Target, a DUF3310 domain-containing protein: MEKEDDSSPIDPKHYSQWKIEPITFIMENDLGFCEGNIIKYIMRWQMKNGITDLKKARQYIDFIIKKEEEQG

Starting binder, a nanobody numbered sequentially along its chain: QVQLVESGGGLVQAGGSLRLSCAASGYTRSIHGTGWYRQAPGKERELVAGIMSVGSSTYYADSVKGRFTISRDNAKNTVYLQMNSLKPEDTAVYYCAAESLTESLDDYWGQGTQVTVSS

This is the structural model for those sequences.
Amino acid sequence: MEKEDDSSPIDPKHYSQWKIEPITFIMENDLGFCEGNIIKYIMRWQMKNGITDLKKARQYIDFIIKKEEEQG
Amino acid sequence: QVQLVESGGGLVQAGGSLRLSCAASGYTRSIHGTGWYRQAPGKERELVAGIMSVGSSTYYADSVKGRFTISRDNAKNTVYLQMNSLKPEDTAVYYCAAESLTESLDDYWGQGTQVTVSS
């Protein structure tokens, strides 16, 4: 058995529902941890958890705002 | 499917140190970021620190900046939180959570580890 290369998507049956994959947008623009989570929950809410995911996105926005207000 | 297991919690005196570990297993190549969160009794869960699995991006809450350090060991699929200069207000259950930024955009949570800082 050969070692699996975990840096490569070896499973070609993956089907993308995204014209631009969220990971591509997030990584190509070097978005931070909170910003990446905001994008994630904004992109998935209609297909997964609805309003709960919108609230999660808002929570990450609030984390950024709180950090910036405390520094500023 | 991804499973996360936290470890390293415990009881420590104020001013002391602990190192938490978040070990991931399963489809770990789907993990693109990991965060440490904490929840004290009667309070909302708050993000303490976050790290992306690629690049150099990290996040720290102001309340822990300079005292806590998040790091990752990709060979072990483990994310660490080094907690120094601990204070009684750091007492909480600490959770790790991992995010996938592709396909179904799943998130995974550990069950938590208790950290208690005595004065």

The site is mostly helical. The target offers hydrophobic surfaces around Ile23 and Ile26 and around Phe33 and Phe63, a loop bearing Trp18, and a positive cluster of Lys40, Arg44, Lys48 and Lys56. The binder's CDR3 loop runs past Ile23, Trp18 and the positive cluster, while CDR2 and the framework cover the two phenylalanines. All structures and outcomes here are computed, not measured.

## Variant 1: Gly35Tyr and Ser100Gly

The binder's Gly35, in CDR1, only grazes target Phe33, and its Ser100, in CDR3, only grazes target Lys40. Can you tell me whether Gly35Tyr with Ser100Gly affects binding?

Result: It seems to: predicted binding weakens sharply, and no reliable pose emerges. Tyrosine may not fit where glycine sits, and the new glycine may loosen CDR3. The starting design remains the current lead.

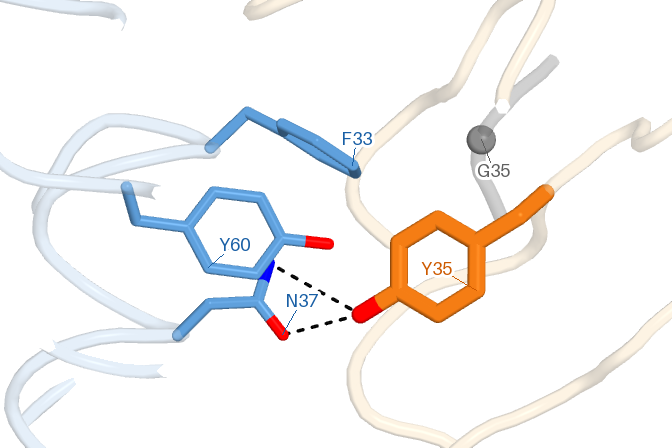
Gly35Tyr near target Phe33, Asn37 and Tyr60, with the old side chain gray, the new one orange and target residues blue. Throughout, dashed lines are the polar contacts of just the one model drawn; the description keeps to bonds found in a majority of the models.

## Variant 2: Glu103Lys and Leu105Gln

In CDR3, Glu103 makes a backbone hydrogen bond with target Trp18, and Leu105 nestles among target Trp18, Pro22, Lys40 and Arg44. Does Glu103Lys with Leu105Gln weaken the interaction?

Result: Yes, it is predicted to weaken it greatly, leaving no convincing complex. A polar amide may suit leucine's niche poorly, and the positive cluster may repel the lysine.

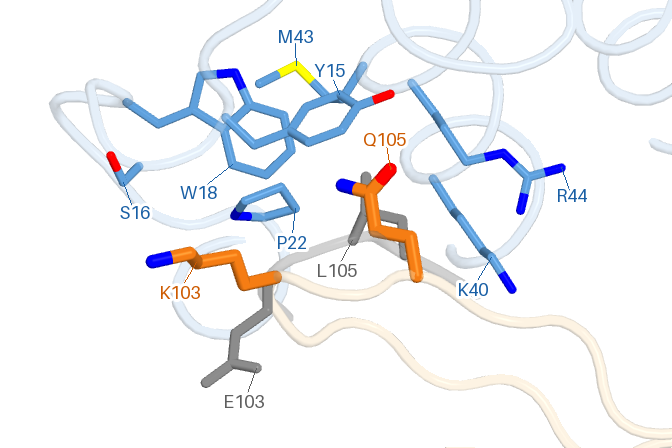
Leu105Gln and Glu103Lys with target Trp18, Pro22, Lys40 and Arg44.

## Variant 3: Leu101Arg and Leu105Pro

The binder's Leu101 lies against target Ile23, Ile26 and Lys40, while its Leu105 both packs and makes a backbone hydrogen bond with target Arg44. Which direction does binding move with Leu101Arg and Leu105Pro?

Result: Steeply downward in the prediction, with no dependable pose. Arginine brings charge to a greasy surface and proline restricts the backbone, so either could be responsible.

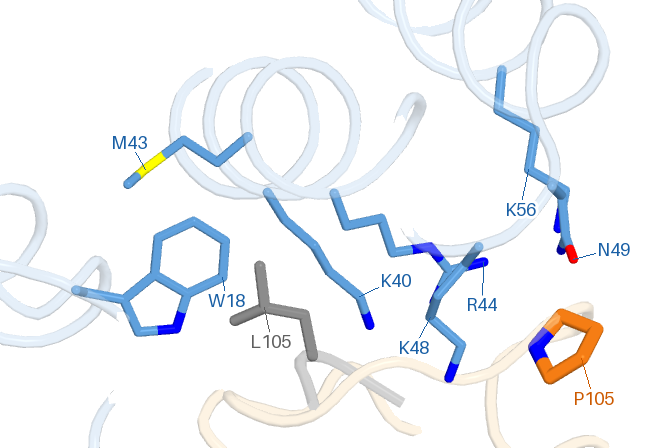
Leu105Pro laid onto the earlier design's pose, near target Trp18, Lys40 and Arg44.

## Variant 4: Thr34Trp and Leu105Val

Thr34, in CDR1, just brushes target Phe33, and the binder's Leu105 reaches target Trp18 and Pro22. Would you say Thr34Trp with Leu105Val affects binding?

Result: It seems to: computed binding is far weaker, and the binder cannot be placed with confidence. Tryptophan may crowd its neighbors, and valine may be too short for the niche.

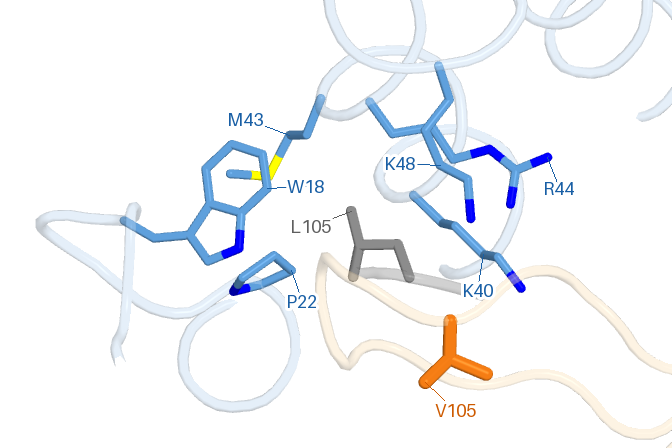
Leu105Val overlaid on the earlier pose, among target Trp18, Pro22, Lys40 and Arg44.

## Variant 5: Gly50Arg

Gly50, in CDR2, makes only glancing contact with target Phe33. Does Gly50Arg weaken the interaction?

Result: Yes, the modelled interaction weakens severely, with no trustworthy pose. Glycine has no side chain, and that absence probably leaves room for the target's ring.

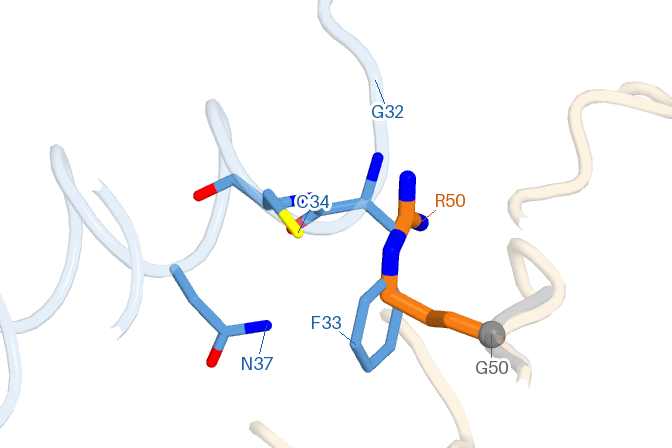
Gly50Arg laid onto the earlier pose, beside target Phe33, Cys34 and Asn37.

## Variant 6: Gly50Tyr

The same binder glycine, at the edge of target Phe33, now becomes an uncharged aromatic residue. Which direction does binding move with Gly50Tyr?

Result: Far downward, the prediction says, again without a settled pose. Since a neutral ring also fails, size is a likelier obstacle than charge.

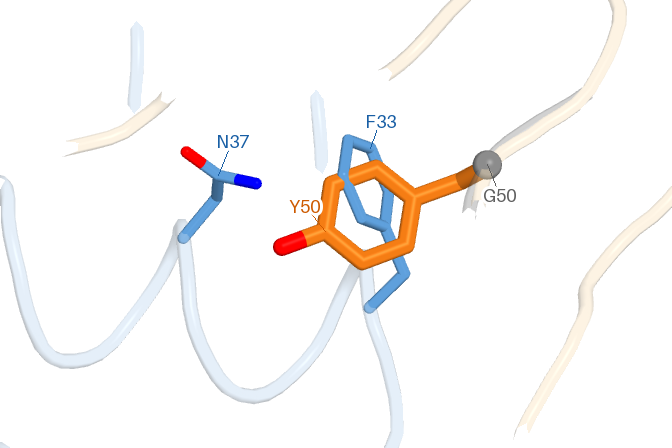
Gly50Tyr overlaid on the earlier pose, beside target Phe33 and Asn37.

## Variant 7: Gly50Glu and Asp107Asn

The binder's Gly50 skims target Phe33, and its Asp107, in CDR3, forms salt bridges with target Arg44 and Lys56. Can you tell me whether Gly50Glu with Asp107Asn affects binding?

Result: It seems to: predicted binding falls heavily, and no credible complex forms. Glutamate may cause the same crowding, and neutral asparagine cannot form salt bridges. We cannot separate the two effects.

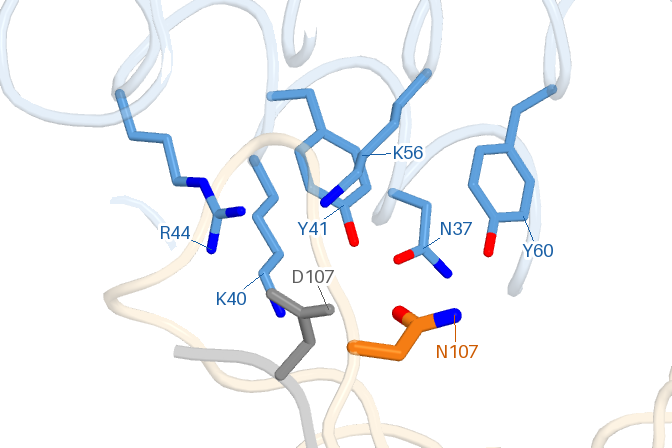
Asp107Asn laid onto the earlier pose, near target Lys40, Arg44 and Lys56.

## Variant 8: Leu101Met

The binder's Leu101 touches target Ile23, Ile26 and Lys40, and its backbone hydrogen-bonds to that of Ile23. Does Leu101Met weaken the interaction?

Result: No, the predicted interaction tightens. Methionine keeps the backbone bond and both isoleucine contacts, and meets target Gly36 in place of Lys40. Elsewhere, binder Met52 gains target Gly32, and binder Tyr59 gains target Phe63. A flexible, unbranched hydrophobic chain may let the binder settle more closely. This becomes the current lead.

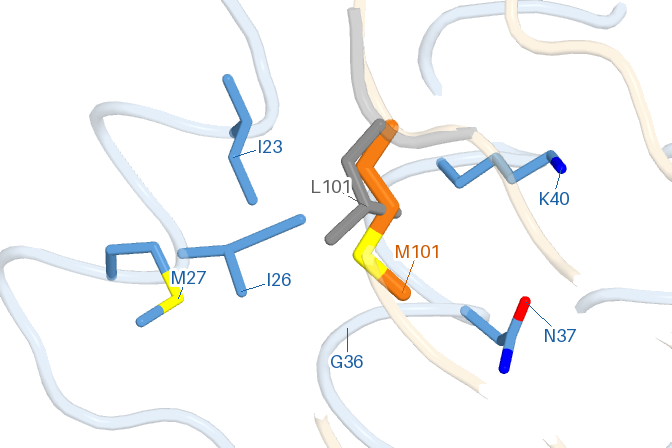
Leu101Met with target Ile23, Ile26, Gly36 and Lys40.

## Variant 9: Met101Leu and Glu103Arg

In the current lead, Met101 rests on target Ile23, Ile26 and Gly36, and Glu103 makes backbone hydrogen bonds with target Trp18 and Glu21. Which direction does binding move with Met101Leu and Glu103Arg?

Result: Downward, as computed. Leucine regains its earlier packing but lacks the backbone bond to target Ile23. Arginine hardly engages the target, and binder Thr102 loses its hydrogen bond to target Glu21. This stretch of CDR3 probably shifts.

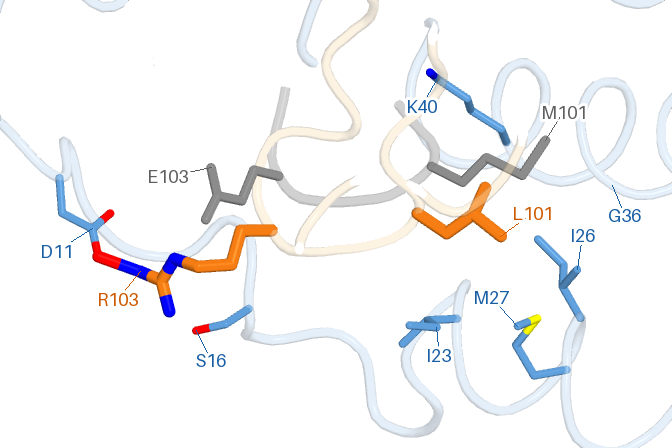
Met101Leu and Glu103Arg with target Ser16, Ile23, Ile26 and Lys40.

## Variant 10: Ser100Asn and Met101Arg

The binder's Ser100 now makes a backbone hydrogen bond with target Lys40, and its Met101 covers target Ile23 and Ile26. Would you say Ser100Asn with Met101Arg affects binding?

Result: It seems to: expected binding is much weaker, with no reliable pose. Both variants with arginine at binder position 101 fare badly, suggesting that this patch rejects charge, though neither isolates the mutation.

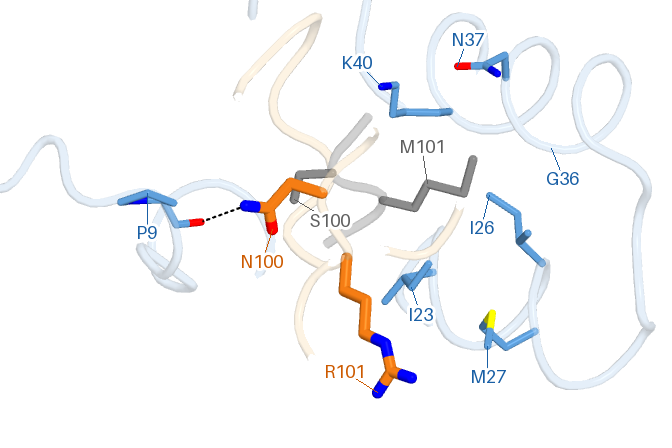
Met101Arg and Ser100Asn with target Ile23, Ile26 and Lys40.

## Variant 11: Thr102Asn and Asp107Phe

In CDR3, Thr102 hydrogen-bonds to target Glu21, and Asp107 pairs with target Arg44 and Lys56. Does Thr102Asn with Asp107Phe weaken the interaction?

Result: Yes, drastically in the prediction, and the binder's placement is uncertain. Trading a carboxylate for a bulky ring amid positive charges is a plausible cause, although Thr102Asn may contribute.

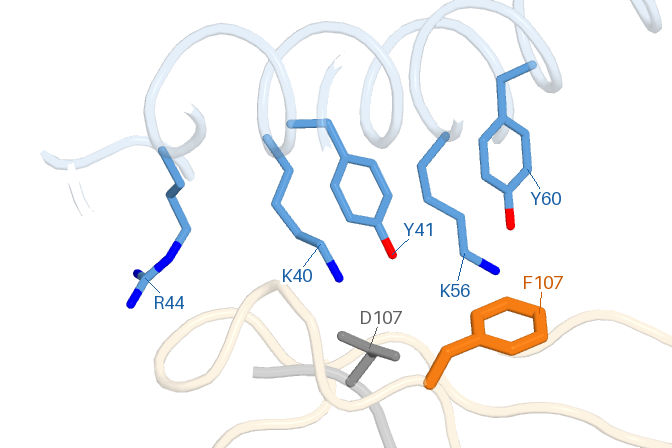
Asp107Phe with target Lys40, Tyr41, Arg44 and Lys56.

## Variant 12: Ser57Gln and Ser104Gln

Ser57, in CDR2, lightly touches target Gly32, and Ser104, in CDR3, makes a backbone hydrogen bond with target Lys48. Which direction does binding move with Ser57Gln and Ser104Gln?

Result: Predicted binding moves downward. Yet binder Gln57 hydrogen-bonds to the backbone of target Asp30 and Gly32, binder Gln104 keeps the backbone bond, and binder Thr102 gains target Ile23. These contacts do not explain the decline.

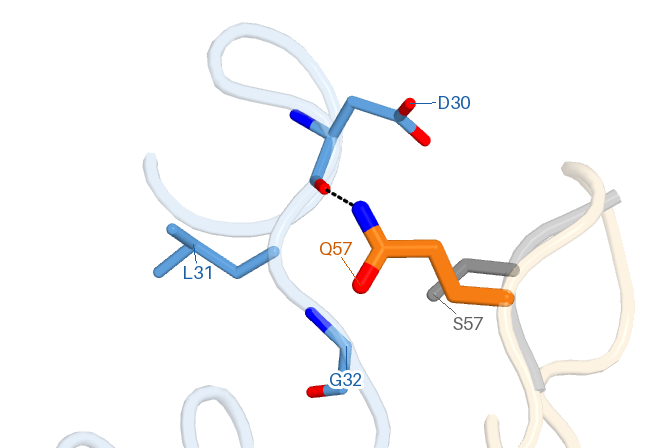
Ser57Gln with target Asp30, Leu31 and Gly32.

## Variant 13: Gly33Ala and Glu99Phe

The binder's Gly33, in CDR1, scarcely reaches target Phe33. Its Glu99, in CDR3, lies against target Phe33 and Asn37, with a salt bridge to Lys40 and a hydrogen bond to Tyr41. Can you tell me whether Gly33Ala with Glu99Phe affects binding?

Result: It seems to: predicted binding improves. Both new side chains press against target Phe33, and the phenylalanine keeps the Asn37 contact. Binder Asp107 takes over the bonds to target Lys40 and Tyr41. The pair probably buries the target's ring better while its polar neighbors stay satisfied. Both mutations join the current lead.

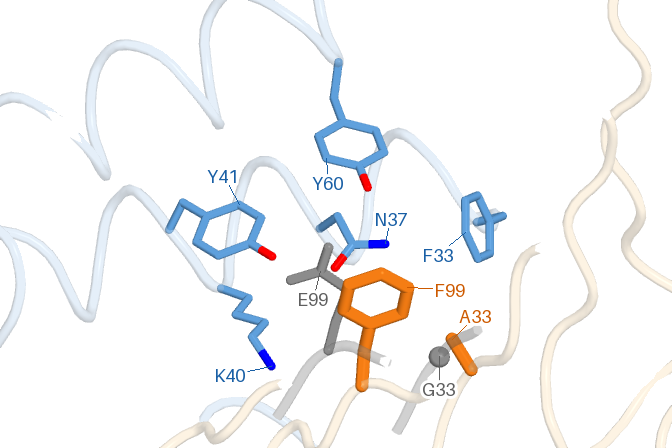
Glu99Phe and Gly33Ala with target Phe33, Asn37, Lys40 and Tyr41.

## Variant 14: Tyr59Leu and Thr102Ser

Tyr59, in CDR2, rests on target Cys34, Phe63 and Lys67. The binder's Thr102 bonds to target Glu21 and touches Ile23. Does Tyr59Leu with Thr102Ser weaken the interaction?

Result: No, the computed interaction tightens. Leucine keeps tyrosine's partners and adds target Phe33, while serine largely lets go. Binder Ala61 gains target Phe63, and binder Glu103 recovers a backbone bond to target Glu21 that was lost in the previous variant. Better hydrophobic fit seems the likely reason, though neither mutation is tested alone. Both are carried forward.

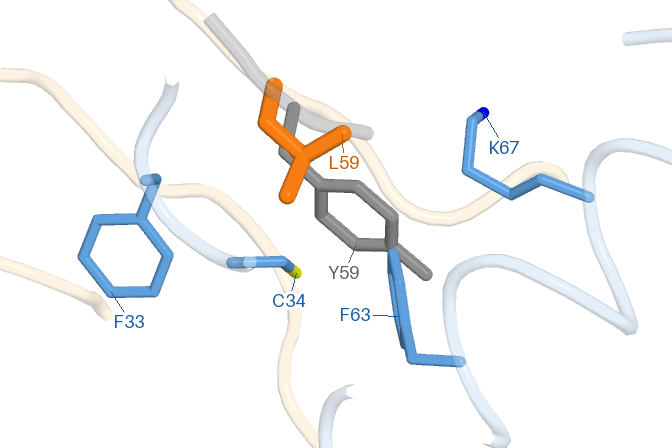
Tyr59Leu with target Phe33, Cys34, Phe63 and Lys67.

## Variant 15: Val54Ala and Leu105Phe

Val54, in CDR2, touches target Met27, and the binder's Leu105 sits among target Trp18, Pro22, Lys40 and Arg44. Which direction does binding move with Val54Ala and Leu105Phe?

Result: Downward, as modelled. Phenylalanine keeps leucine's contacts and adds target Ile10, but alanine loses target Met27. Despite some new packing elsewhere, binder Glu103 loses both backbone bonds. The larger ring may displace the loop, or the missing valine may matter.

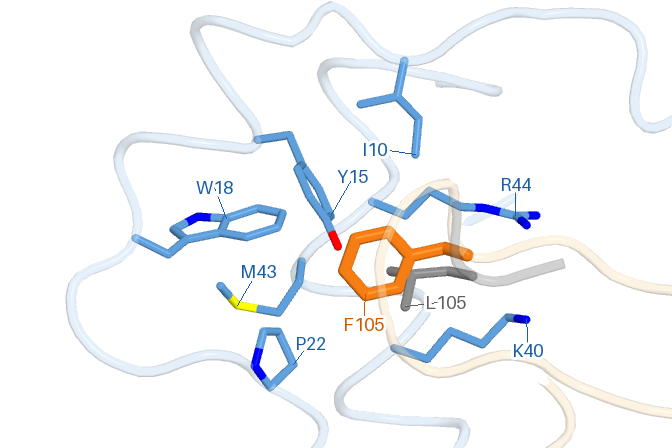
Leu105Phe with target Ile10, Trp18, Pro22 and Arg44.

## Variant 16: Ser57Arg and Leu105Val

The binder's Ser57 grazes target Gly32, while its Leu105 fills the niche and makes backbone bonds with target Lys40 and Arg44. Would you say Ser57Arg with Leu105Val affects binding?

Result: It seems to: predicted binding weakens greatly. Arginine gains contacts along target Asp30 to Gly32, but valine hardly meets the target, and binder positions 103, 105 and 106 lose backbone bonds. The shorter side chain probably fails to anchor CDR3.

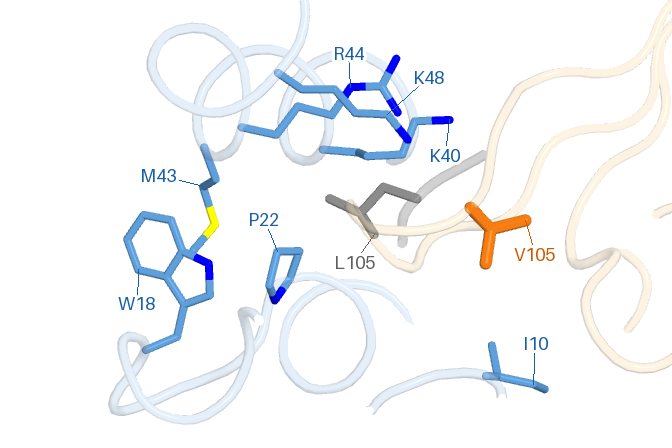
Leu105Val with target Trp18, Pro22, Arg44 and Lys48.

## Variant 17: Ser104Tyr

The binder's Ser104 holds target Lys48 through a backbone hydrogen bond. Does Ser104Tyr weaken the interaction?

Result: Yes, it is predicted to. Tyrosine keeps that bond, leans on target Tyr15 and hydrogen-bonds to the backbone of Tyr15 and Ser16. However, binder Glu103 loses its bonds to target Trp18 and Glu21, and binder Leu105 leaves Trp18. The new contacts seem to pull the loop away from more useful ones.

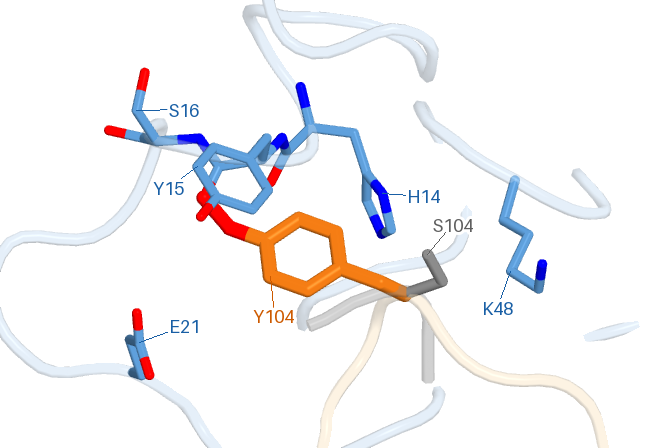
Ser104Tyr with target Tyr15, Ser16, Glu21 and Lys48.

## What the target wants

The best design is variant 14, carrying Gly33Ala, Tyr59Leu, Glu99Phe, Leu101Met and Thr102Ser. It is predicted to bind far better than the start, with a confidently modelled interface.

Its sequence: QVQLVESGGGLVQAGGSLRLSCAASGYTRSIHATGWYRQAPGKERELVAGIMSVGSSTLYADSVKGRFTISRDNAKNTVYLQMNSLKPEDTAVYYCAAFSMSESLDDYWGQGTQVTVSS

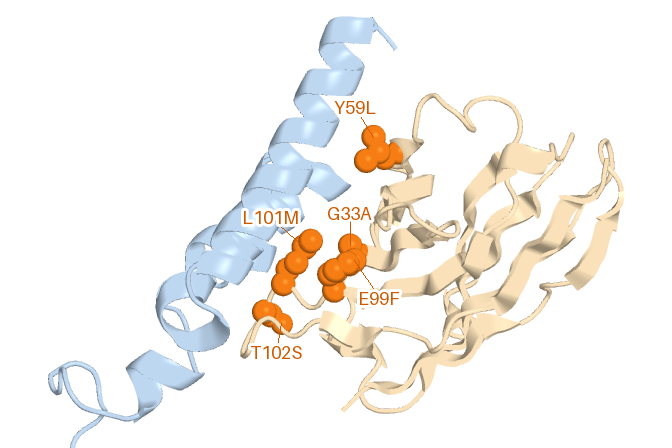
The whole final complex, with the target pale blue, the binder pale orange and side chains that differ from the start as orange spheres.

So what should a binder offer? The predictions favor a snug hydrophobic enclosure for target Phe33, built from binder Ala33, Leu47, Met52, Leu59 and Phe99, with glycine kept at 50 and probably at 35. Against target Ile23 and Ile26 they favor methionine at binder position 101, the only gain traced to a single mutation.

Further along CDR3, they favor leucine at 105 beside target Trp18, and aspartates at 106 and 107 facing the positive cluster. Every variant that replaces binder Leu105 or Asp107 loses ground, though each carries a second mutation.

The predictions argue against bulk at binder position 50, larger side chains at 104 and, more tentatively, positive charge at 101 or 103. They also disfavor new contacts at the rim that come at the cost of several of CDR3's backbone hydrogen bonds.